What makes a binder better against a UPF0033 domain-containing protein

The target is a UPF0033 domain-containing protein.

Target sequence: MSPIEISCIGETCITEHIVKFRNAYNKAKPGEIFILVGDNELGKKEILKAAEFMGIEIVEIKDSNNQWTIKFRKG

Starting binder: NSRREIERAFREIKRELKDIIKTSKSEKKKINSAFSLVIAEKVEEQVLNGKIDLKEGRRKFKAEIKELRAQ

Co-folded model of the target and the binder:
């Protein structure tokens, strides 16, 4: 089963990132991986900080071709 | 604005947000509160660095939270 993956590419507003994060999180079942992909470095930092505050496990962070991919595990 | 005054102004709101993140049964409230806390830290840093004063910082925080809640 493929993990949920949602794109934030081209988005610069924290509100857009919130909507995408919430959508991906809600679609994932407990224990499942969900993934966000994006290209805004400020947005990357904001998402990581929010996940830290929530205690959400960050499984992997990758940076390639001016894009970032963050894999989370819904606990 | 003194450093102590600024830190006090944001300390209470950060504590309230952390409490919601920890205790709320609503995933939407938890996520919104986590991002609100990100905004609070950003604005506090701007005030502490002298880029805006505390009054403007409070206005900026309220405006960003209002926009966040509209989502």
């Amino acid at each position: 089963m493929s993990p949920i993956e949602i794109s934030c590419i081209g988005e610069t507003c924290i509100t857009e990132h919130i909507v995408k994060f919430r959508n991906a999180y809600n679609k994932a079942k407990p224990g499942e991986i969900f993934i966000l992909v994006g290209d805004n470095e400020l947005g990357k930092k904001e998402i990581l900080k929010a996940a830290e505050f929530m205690g959400i496990e960050i499984v992997e962070i990758k940076d390639s071709n001016n894009q970032w991919t963050i894999k989370f595990r819904k606990g | 604005n003194s450093r102590r005054e600024i830190e006090r102004a944001f300390r209470e709101i950060k504590r309230e947000l952390k409490d919601i993140i920890k205790t709320s049964k609503s995933e939407k409230k938890k996520i919104n509160s986590a991002f609100s806390l990100v905004i609070a830290e950003k604005v506090e840093e701007q005030v502490l660095n002298g880029k805006i004063d505390l009054k403007e910082g409070r206005r900026k925080f309220k405006a960003e939270i209002k926009e966040l809640r509209a989502q």

Every structure and every binding outcome below is computed; nothing here has been measured.

1. True or false: E to D at position 41 together with K to R at position 42 would boost the binder's predicted affinity for the target. Both positions sit on the binder's second helix. In the parent, which for now is the starting design, E41 rests against the target's F53, and K42 only grazes the target's E46. False; predicted affinity goes down, and the parent stays. D41 now forms a salt bridge with the target's K49, and R42 forms one with E46. Elsewhere, though, the binder's I21 loses the target's M54, while F35 and I39 both lose I14. The likely reason is that the new charge pairs don't repay the lost nonpolar contact.

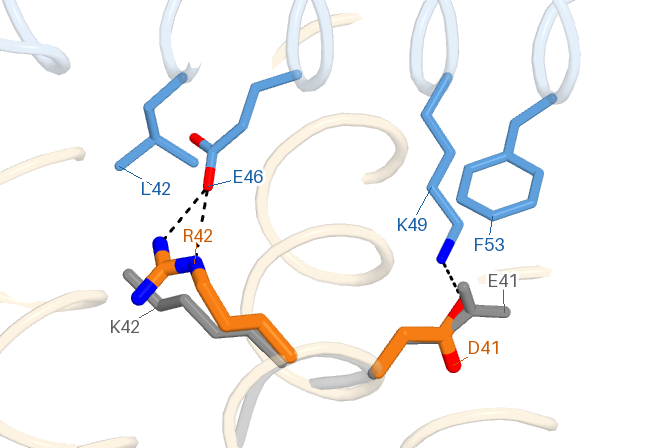
E41D and K42R near the target's L42, E46, K49 and F53, with the old side chains gray, the new ones orange and the target's residues blue. Throughout, dashed lines are the polar contacts of just the one model drawn; the description keeps to bonds found in a majority of the models.

2. Would the variant with L to W at position 37 and Q to G at position 71 be a stronger or a weaker candidate for binding the target? L37, on helix 2, lies against the target's F53. Q71, at the chain's end, touches the target's T15 and V19, and its backbone hydrogen-bonds to R22. Much weaker, the prediction says, so the parent stays. The model can't place this variant reliably, so there are no new contacts to read. Size is a plausible culprit, since tryptophan is far bulkier than leucine and glycine has no side chain at all, but the round can't say which replacement matters more.

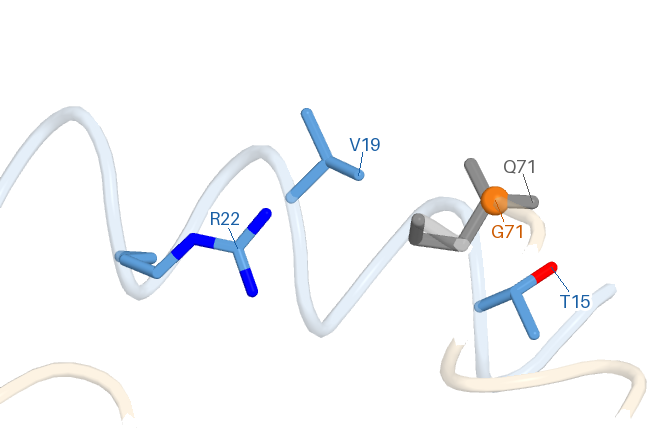
Q71G, laid onto the parent's pose, near the target's T15, V19 and R22.

3. How is the predicted favourability of binding affected by four replacements at once: F to M at position 35, L to K at position 37, V to I at position 38 and E to F at position 67? On helix 2, F35 nestles among the target's I14, I18, F21, I47 and A50, L37 meets F53, and V38 touches E46, K49, A50 and F53. On helix 3, E67 lies against T15. It goes down sharply, and the parent is kept. Again no trustworthy placement emerges. Putting a charged lysine where leucine met the target's F53 probably hurts, though the other three replacements may share the blame.

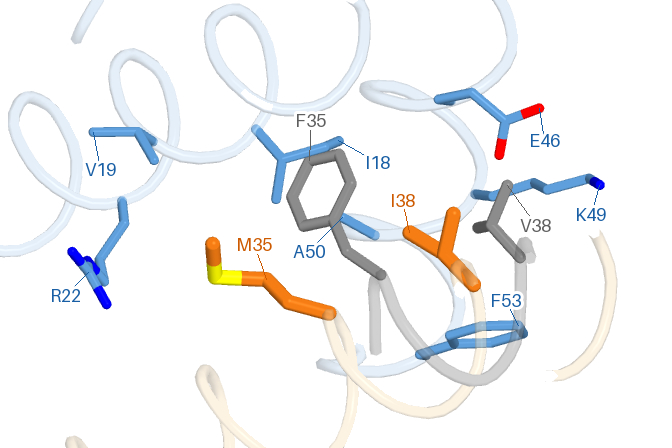
F35M and V38I near the target's I18, V19, R22, E46, K49, A50 and F53.

4. True or false: R to K at position 3, N to I at position 32, F to A at position 35 and V to E at position 38 would together boost predicted affinity. R3, on helix 1, has no lasting contact with the target. N32 hydrogen-bonds to the target's R22, while F35 and V38 fill the same nonpolar neighbourhoods as before. False; predicted affinity drops a long way, and the parent stands. The variant's position on the target is too uncertain to interpret. The combination strips away a large aromatic ring and adds a charge among nonpolar neighbours, which likely weakens the centre of helix 2.

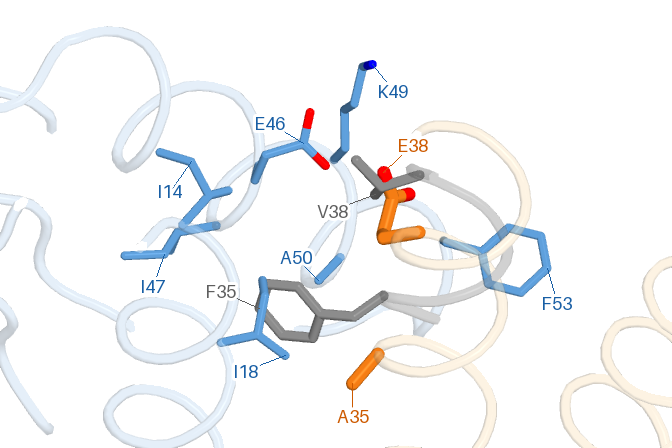
F35A and V38E near the target's I14, I18, E46, I47, K49, A50 and F53.

5. Would a variant with A to F at position 34 and V to R at position 38 be a stronger or a weaker candidate? Both residues are on helix 2. The small A34 sits against the target's A50 and M54, and V38 against E46, K49, A50 and F53. Weaker by a wide margin, according to the prediction, so nothing is carried forward. The new contacts can't be read, because the model doesn't settle on a placement. Both replacements are much larger than what they displace, and crowding is a reasonable suspicion.

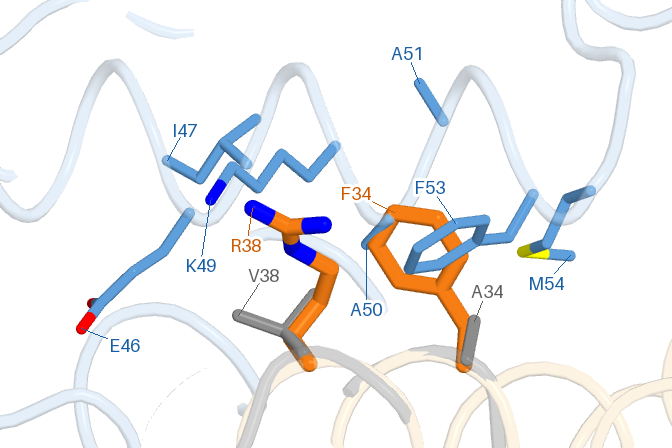
A34F and V38R, laid onto the parent's pose, near the target's E46, I47, K49, A50, A51, F53 and M54.

6. How is the predicted favourability of binding affected by K to H at position 28 and E to V at position 41? K28, on helix 2, lies along the target's R22 even though both are positively charged. E41 rests against F53. It goes down, and by a lot; the parent remains. The binder settles in a different pose, where H28 meets the target's Y25 and V41 has no lasting partner. Relieving the clash of like charges at position 28 evidently isn't enough to rescue this pair, and the contacts don't show which replacement causes the shift.

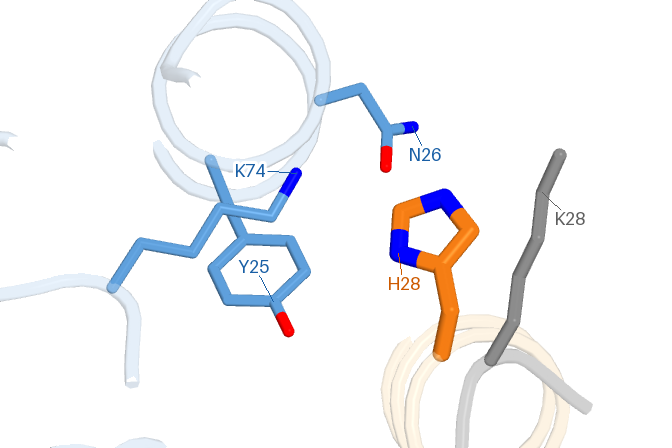
K28H near the target's Y25, N26 and K74, with the old binder laid onto the new pose.

7. True or false: F to L at position 35 plus I to F at position 39 would boost predicted affinity. F35 still touches the target's I14, I18, F21, I47 and A50, and I39, a turn further along helix 2, touches I14. False; predicted affinity goes down, and the parent stays. L35 keeps I18 and F21 and picks up R22, while F39 reaches T15 and I18. The backbone of the binder's L68 gains a hydrogen bond to R22. Against that, I21 loses M54, I31 loses F21 and A34 loses A50. Moving the aromatic ring from 35 to 39 probably disturbs the nonpolar fit.

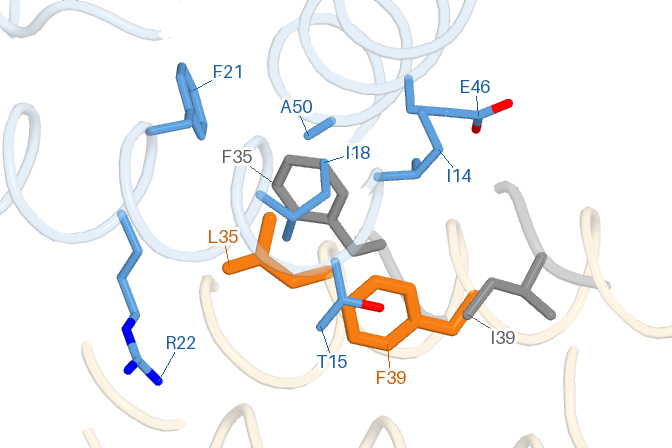
F35L and I39F near the target's I14, T15, I18, F21, R22, E46 and A50.

8. Would the variant with K to R at position 30 and L to V at position 68 be a stronger or a weaker candidate? K30, on helix 2, has only slight contact with the target's M54, and L68, on helix 3, sits against I18. Stronger, it seems from the prediction, and this design becomes the new parent. R30 now lies firmly against M54, and V68 keeps I18 despite being smaller. The binder's E27 trades its hydrogen bond with the target's Y25 for a salt bridge with K74. Arginine's larger side chain likely helps at position 30, though the two replacements aren't tested apart.

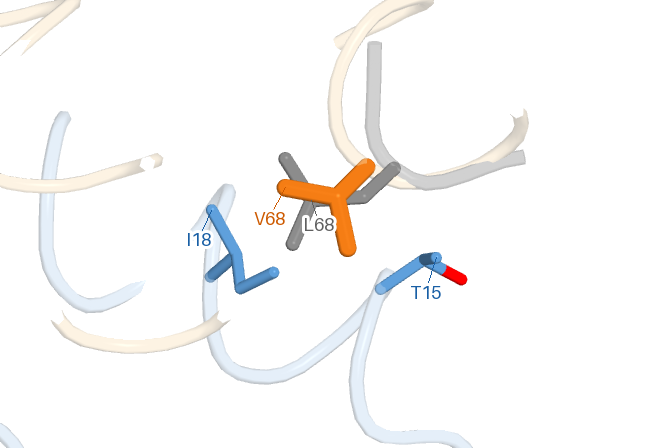
L68V near the target's T15 and I18.

9. How is the predicted favourability of binding affected when K to E at position 28, L to Y at position 37, V to I at position 38 and E to Q at position 41 are made together? In the parent, K28 touches the target's R22, L37 and E41 both meet F53, and V38 touches E46, K49, A50 and F53. It goes down heavily, and the parent is unchanged. The pose changes, and E28, Y37 and Q41 all end up without lasting contact. I38 reaches I18, A50, F53 and M54. On paper, a glutamate should attract R22, yet no such pairing forms, and the contacts don't reveal which replacement drives the shift.

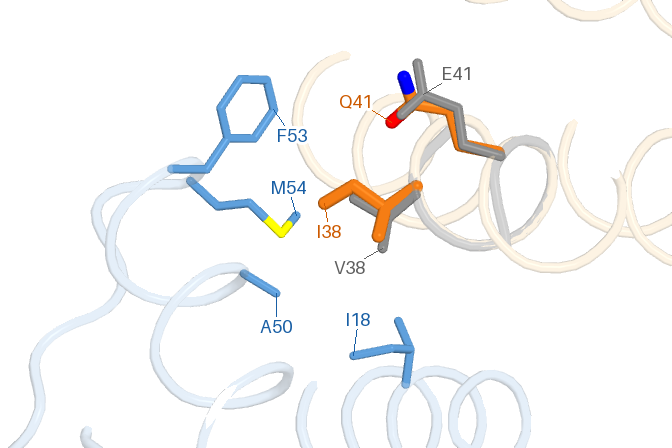
V38I and E41Q near the target's I18, A50, F53 and M54, with the old binder laid onto the new pose.

10. True or false: K to M at position 28 and Q to R at position 71 would boost predicted affinity. K28 lies along the target's R22; Q71 touches T15 and V19, with its backbone hydrogen-bonded to R22. False; predicted affinity falls far, and the parent holds. R71 keeps everything Q71 had and adds a salt bridge with the target's E16, while E67 gains T15. But M28 has only a faint touch on R22 and N26, and I21, I31 and F35 lose M54, F21 and I14 respectively. That nonpolar loss may contribute, though it hardly seems to account for so large a drop.

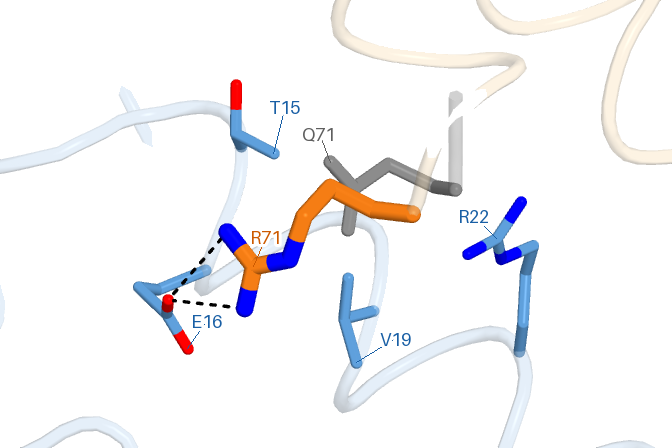
Q71R near the target's T15, E16, V19 and R22.

11. Would E to A at position 27 with F to V at position 35 make a stronger or a weaker candidate? E27, on helix 2, touches the target's Y25 and forms a salt bridge with K74. F35 has its usual partners, I14, I18, F21, I47 and A50. Weaker, the prediction suggests, and the parent stays. A27 makes only light contact with Y25 and M54, and V35 keeps I18 and adds R22. V38 and V68 gain some contacts, but K28 and N32 both lose R22, and A34 loses A50. Both new side chains are smaller, so they probably cover less of the target.

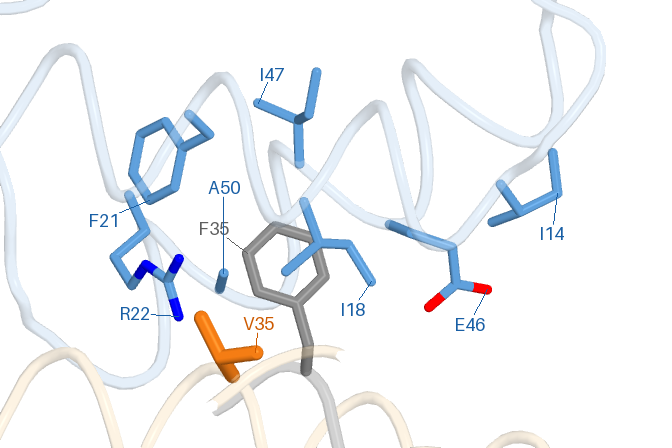
F35V near the target's I14, I18, F21, R22, E46, I47 and A50.

12. How is the predicted favourability of binding affected by R to K at position 3 and I to W at position 31? R3 has no lasting contact. I31, on helix 2, touches the target's F21, R22, Y25 and M54. It goes down, so the parent is kept. Yet W31 holds all of those partners and adds I56, while K3 remains without contact. E27 regains its hydrogen bond to Y25 but loses its salt bridge with K74, and K28 loses R22. F35 and V68 gain a little. The contacts don't clearly explain this result.

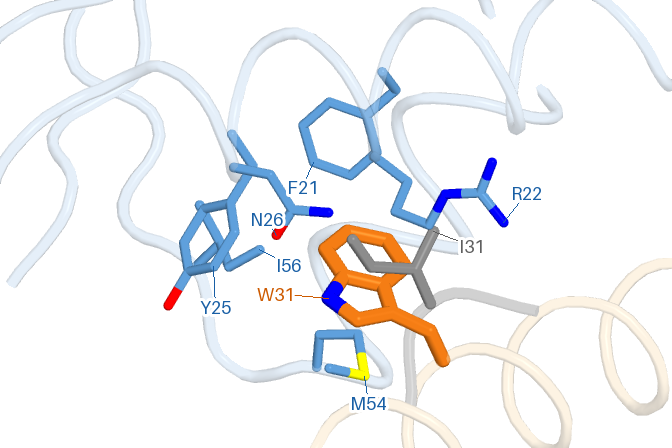
I31W near the target's F21, R22, Y25, N26, M54 and I56.

13. True or false: E to I at position 41 and E to Y at position 67 would boost predicted affinity. E41 rests against the target's F53, and E67, on helix 3, only skims T15. False; predicted affinity goes down steeply, and the parent stays. The pose is different again. Y67 lies against R22 and hydrogen-bonds to N26, but I41 finds no steady partner. New contacts at one position evidently don't make up for the altered pose, whose cause the contacts leave open.

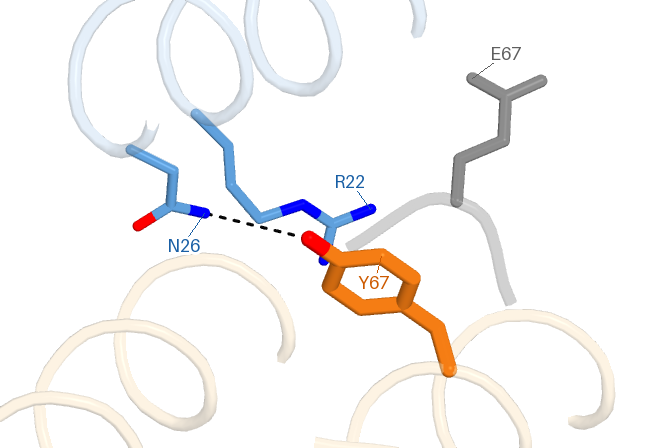
E67Y near the target's R22 and N26, with the old binder laid onto the new pose.

14. Would a variant with K to R at position 18, I to W at position 31, F to L at position 35 and E to F at position 67 be a stronger or a weaker candidate? K18, on helix 1, has no lasting contact, I31 touches F21, R22, Y25 and M54, F35 sits among its nonpolar partners, and E67 skims T15. Stronger, by prediction, and it becomes the new parent. W31 again adds the target's I56, L35 keeps I18 and gains R22, and F67 lies squarely against T15. R18 still touches nothing lasting. E27 hydrogen-bonds to Y25, K42 hydrogen-bonds to T15 and V38 reaches I18, though E27 loses K74, K28 loses R22 and I21 loses M54. Larger aromatic surface at 31 and 67 may help, but the credit belongs to the set.

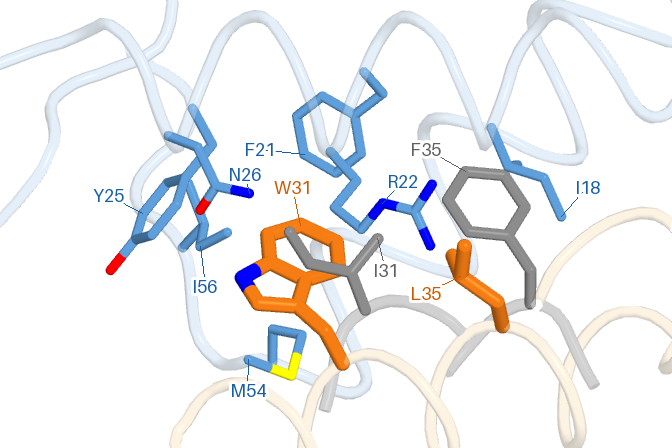
I31W and F35L near the target's I18, F21, R22, Y25, N26, M54 and I56.

15. How is the predicted favourability of binding affected by E to F at position 27, E to Y at position 41, E to M at position 64 and F to W at position 67? In the new parent, E27 touches the target's Y25 and hydrogen-bonds to it, E41 forms a salt bridge with K49, E64, on helix 3, hydrogen-bonds to T15, and F67 lies against T15. It goes down by a large amount, and the parent stays. F27 meets Y25 and M54, Y41 meets F53, M64 has only a light touch on T15, and W67 keeps T15. L35 loses R22, K42 loses its hydrogen bond to T15 and Q71 loses V19. The likely cost is polar: three glutamates give up their hydrogen bonds or salt bridge.

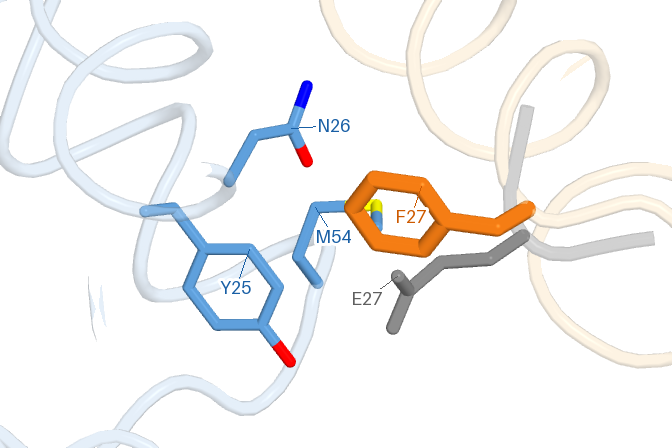
E27F near the target's Y25, N26 and M54.

16. True or false: E to P at position 45 and Q to L at position 71 would boost predicted affinity. E45, on helix 2, lightly touches the target's K45, and Q71 lies against V19. False; predicted affinity drops sharply, and the parent stays. The model offers no dependable placement, so there are no contacts to compare. Proline tends to break or kink a helix, and position 45 is within one, which is a likely cause, though Q71L isn't cleared.

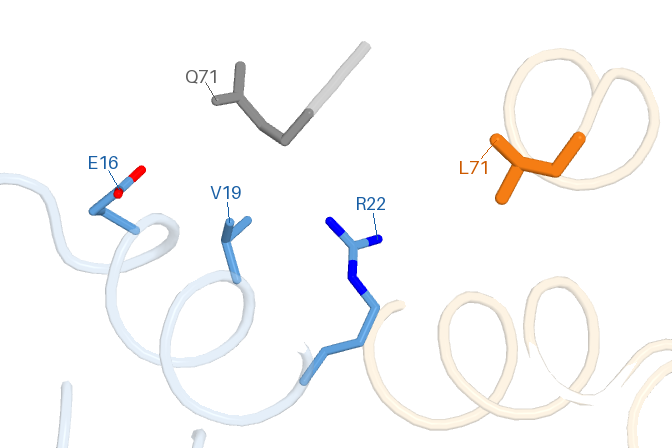
Q71L, laid onto the parent's pose, near the target's E16, V19 and R22.

17. Would K to R at position 42 with L to K at position 48 make a stronger or a weaker candidate? Both are on helix 2. K42 hydrogen-bonds to the target's T15 and forms a salt bridge with E46, while L48 has no lasting contact. Stronger, it seems from the prediction, and this design becomes the parent. R42 keeps both polar links and also lies against I14; K48 still touches nothing lasting. Arginine's larger side chain, with the same charge, probably lets it do more here, though K48 could contribute in ways the contacts don't show.

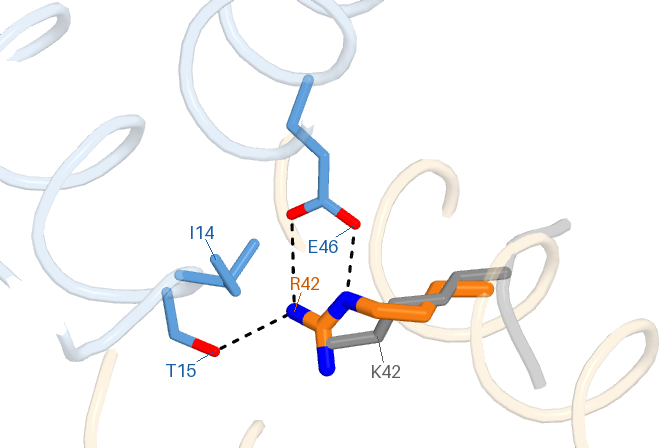
K42R near the target's I14, T15 and E46.

The design from this last round is the best overall, and its predicted binding is far better than the starting design's.

Final binder: NSRREIERAFREIKRELRDIIKTSKSEKKRWNSALSLVIAERVEEQVKNGKIDLKEGRRKFKAEIKFVRAQ

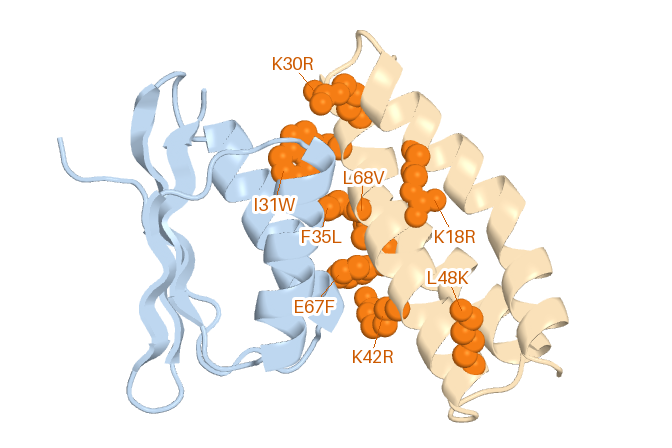
The whole final complex, with the target pale blue, the binder pale orange and the side chains that differ from the start shown as orange spheres.

What does this target want from a binder? The predictions favor a second helix that carries most of the interface. Its nonpolar stretch needs side chains that fit: L37 against the target's F53, V38 against A50, F53 and their neighbours, and a small A34 beside M54. Every round that changes 37, 38 or 34 fares far worse, though always in company with other replacements. Position 31 can hold a tryptophan that spans F21, R22, Y25, M54 and I56, and 35 can hold a leucine, but each also appears in a losing round, so their surroundings matter.

Around that stretch, charge is useful where it finds a partner. The final design keeps glutamate at 27 for Y25 and at 41 for K49, and has arginine at 42 for T15 and E46. Arginine at 30 suits M54. On helix 3, E64 serves T15, phenylalanine suits 67 in the final setting, and valine at 68 is accepted. Q71 is best left alone on present evidence, as is K28, since every round that alters either one loses badly.

What to avoid, as far as these predictions go, is a charge in place of L37 or V38, a proline within helix 2, and the wholesale removal of the glutamates that pair with the target. A new contact is not a promise either: several losing rounds gain salt bridges or hydrogen bonds while the rest of the interface slips.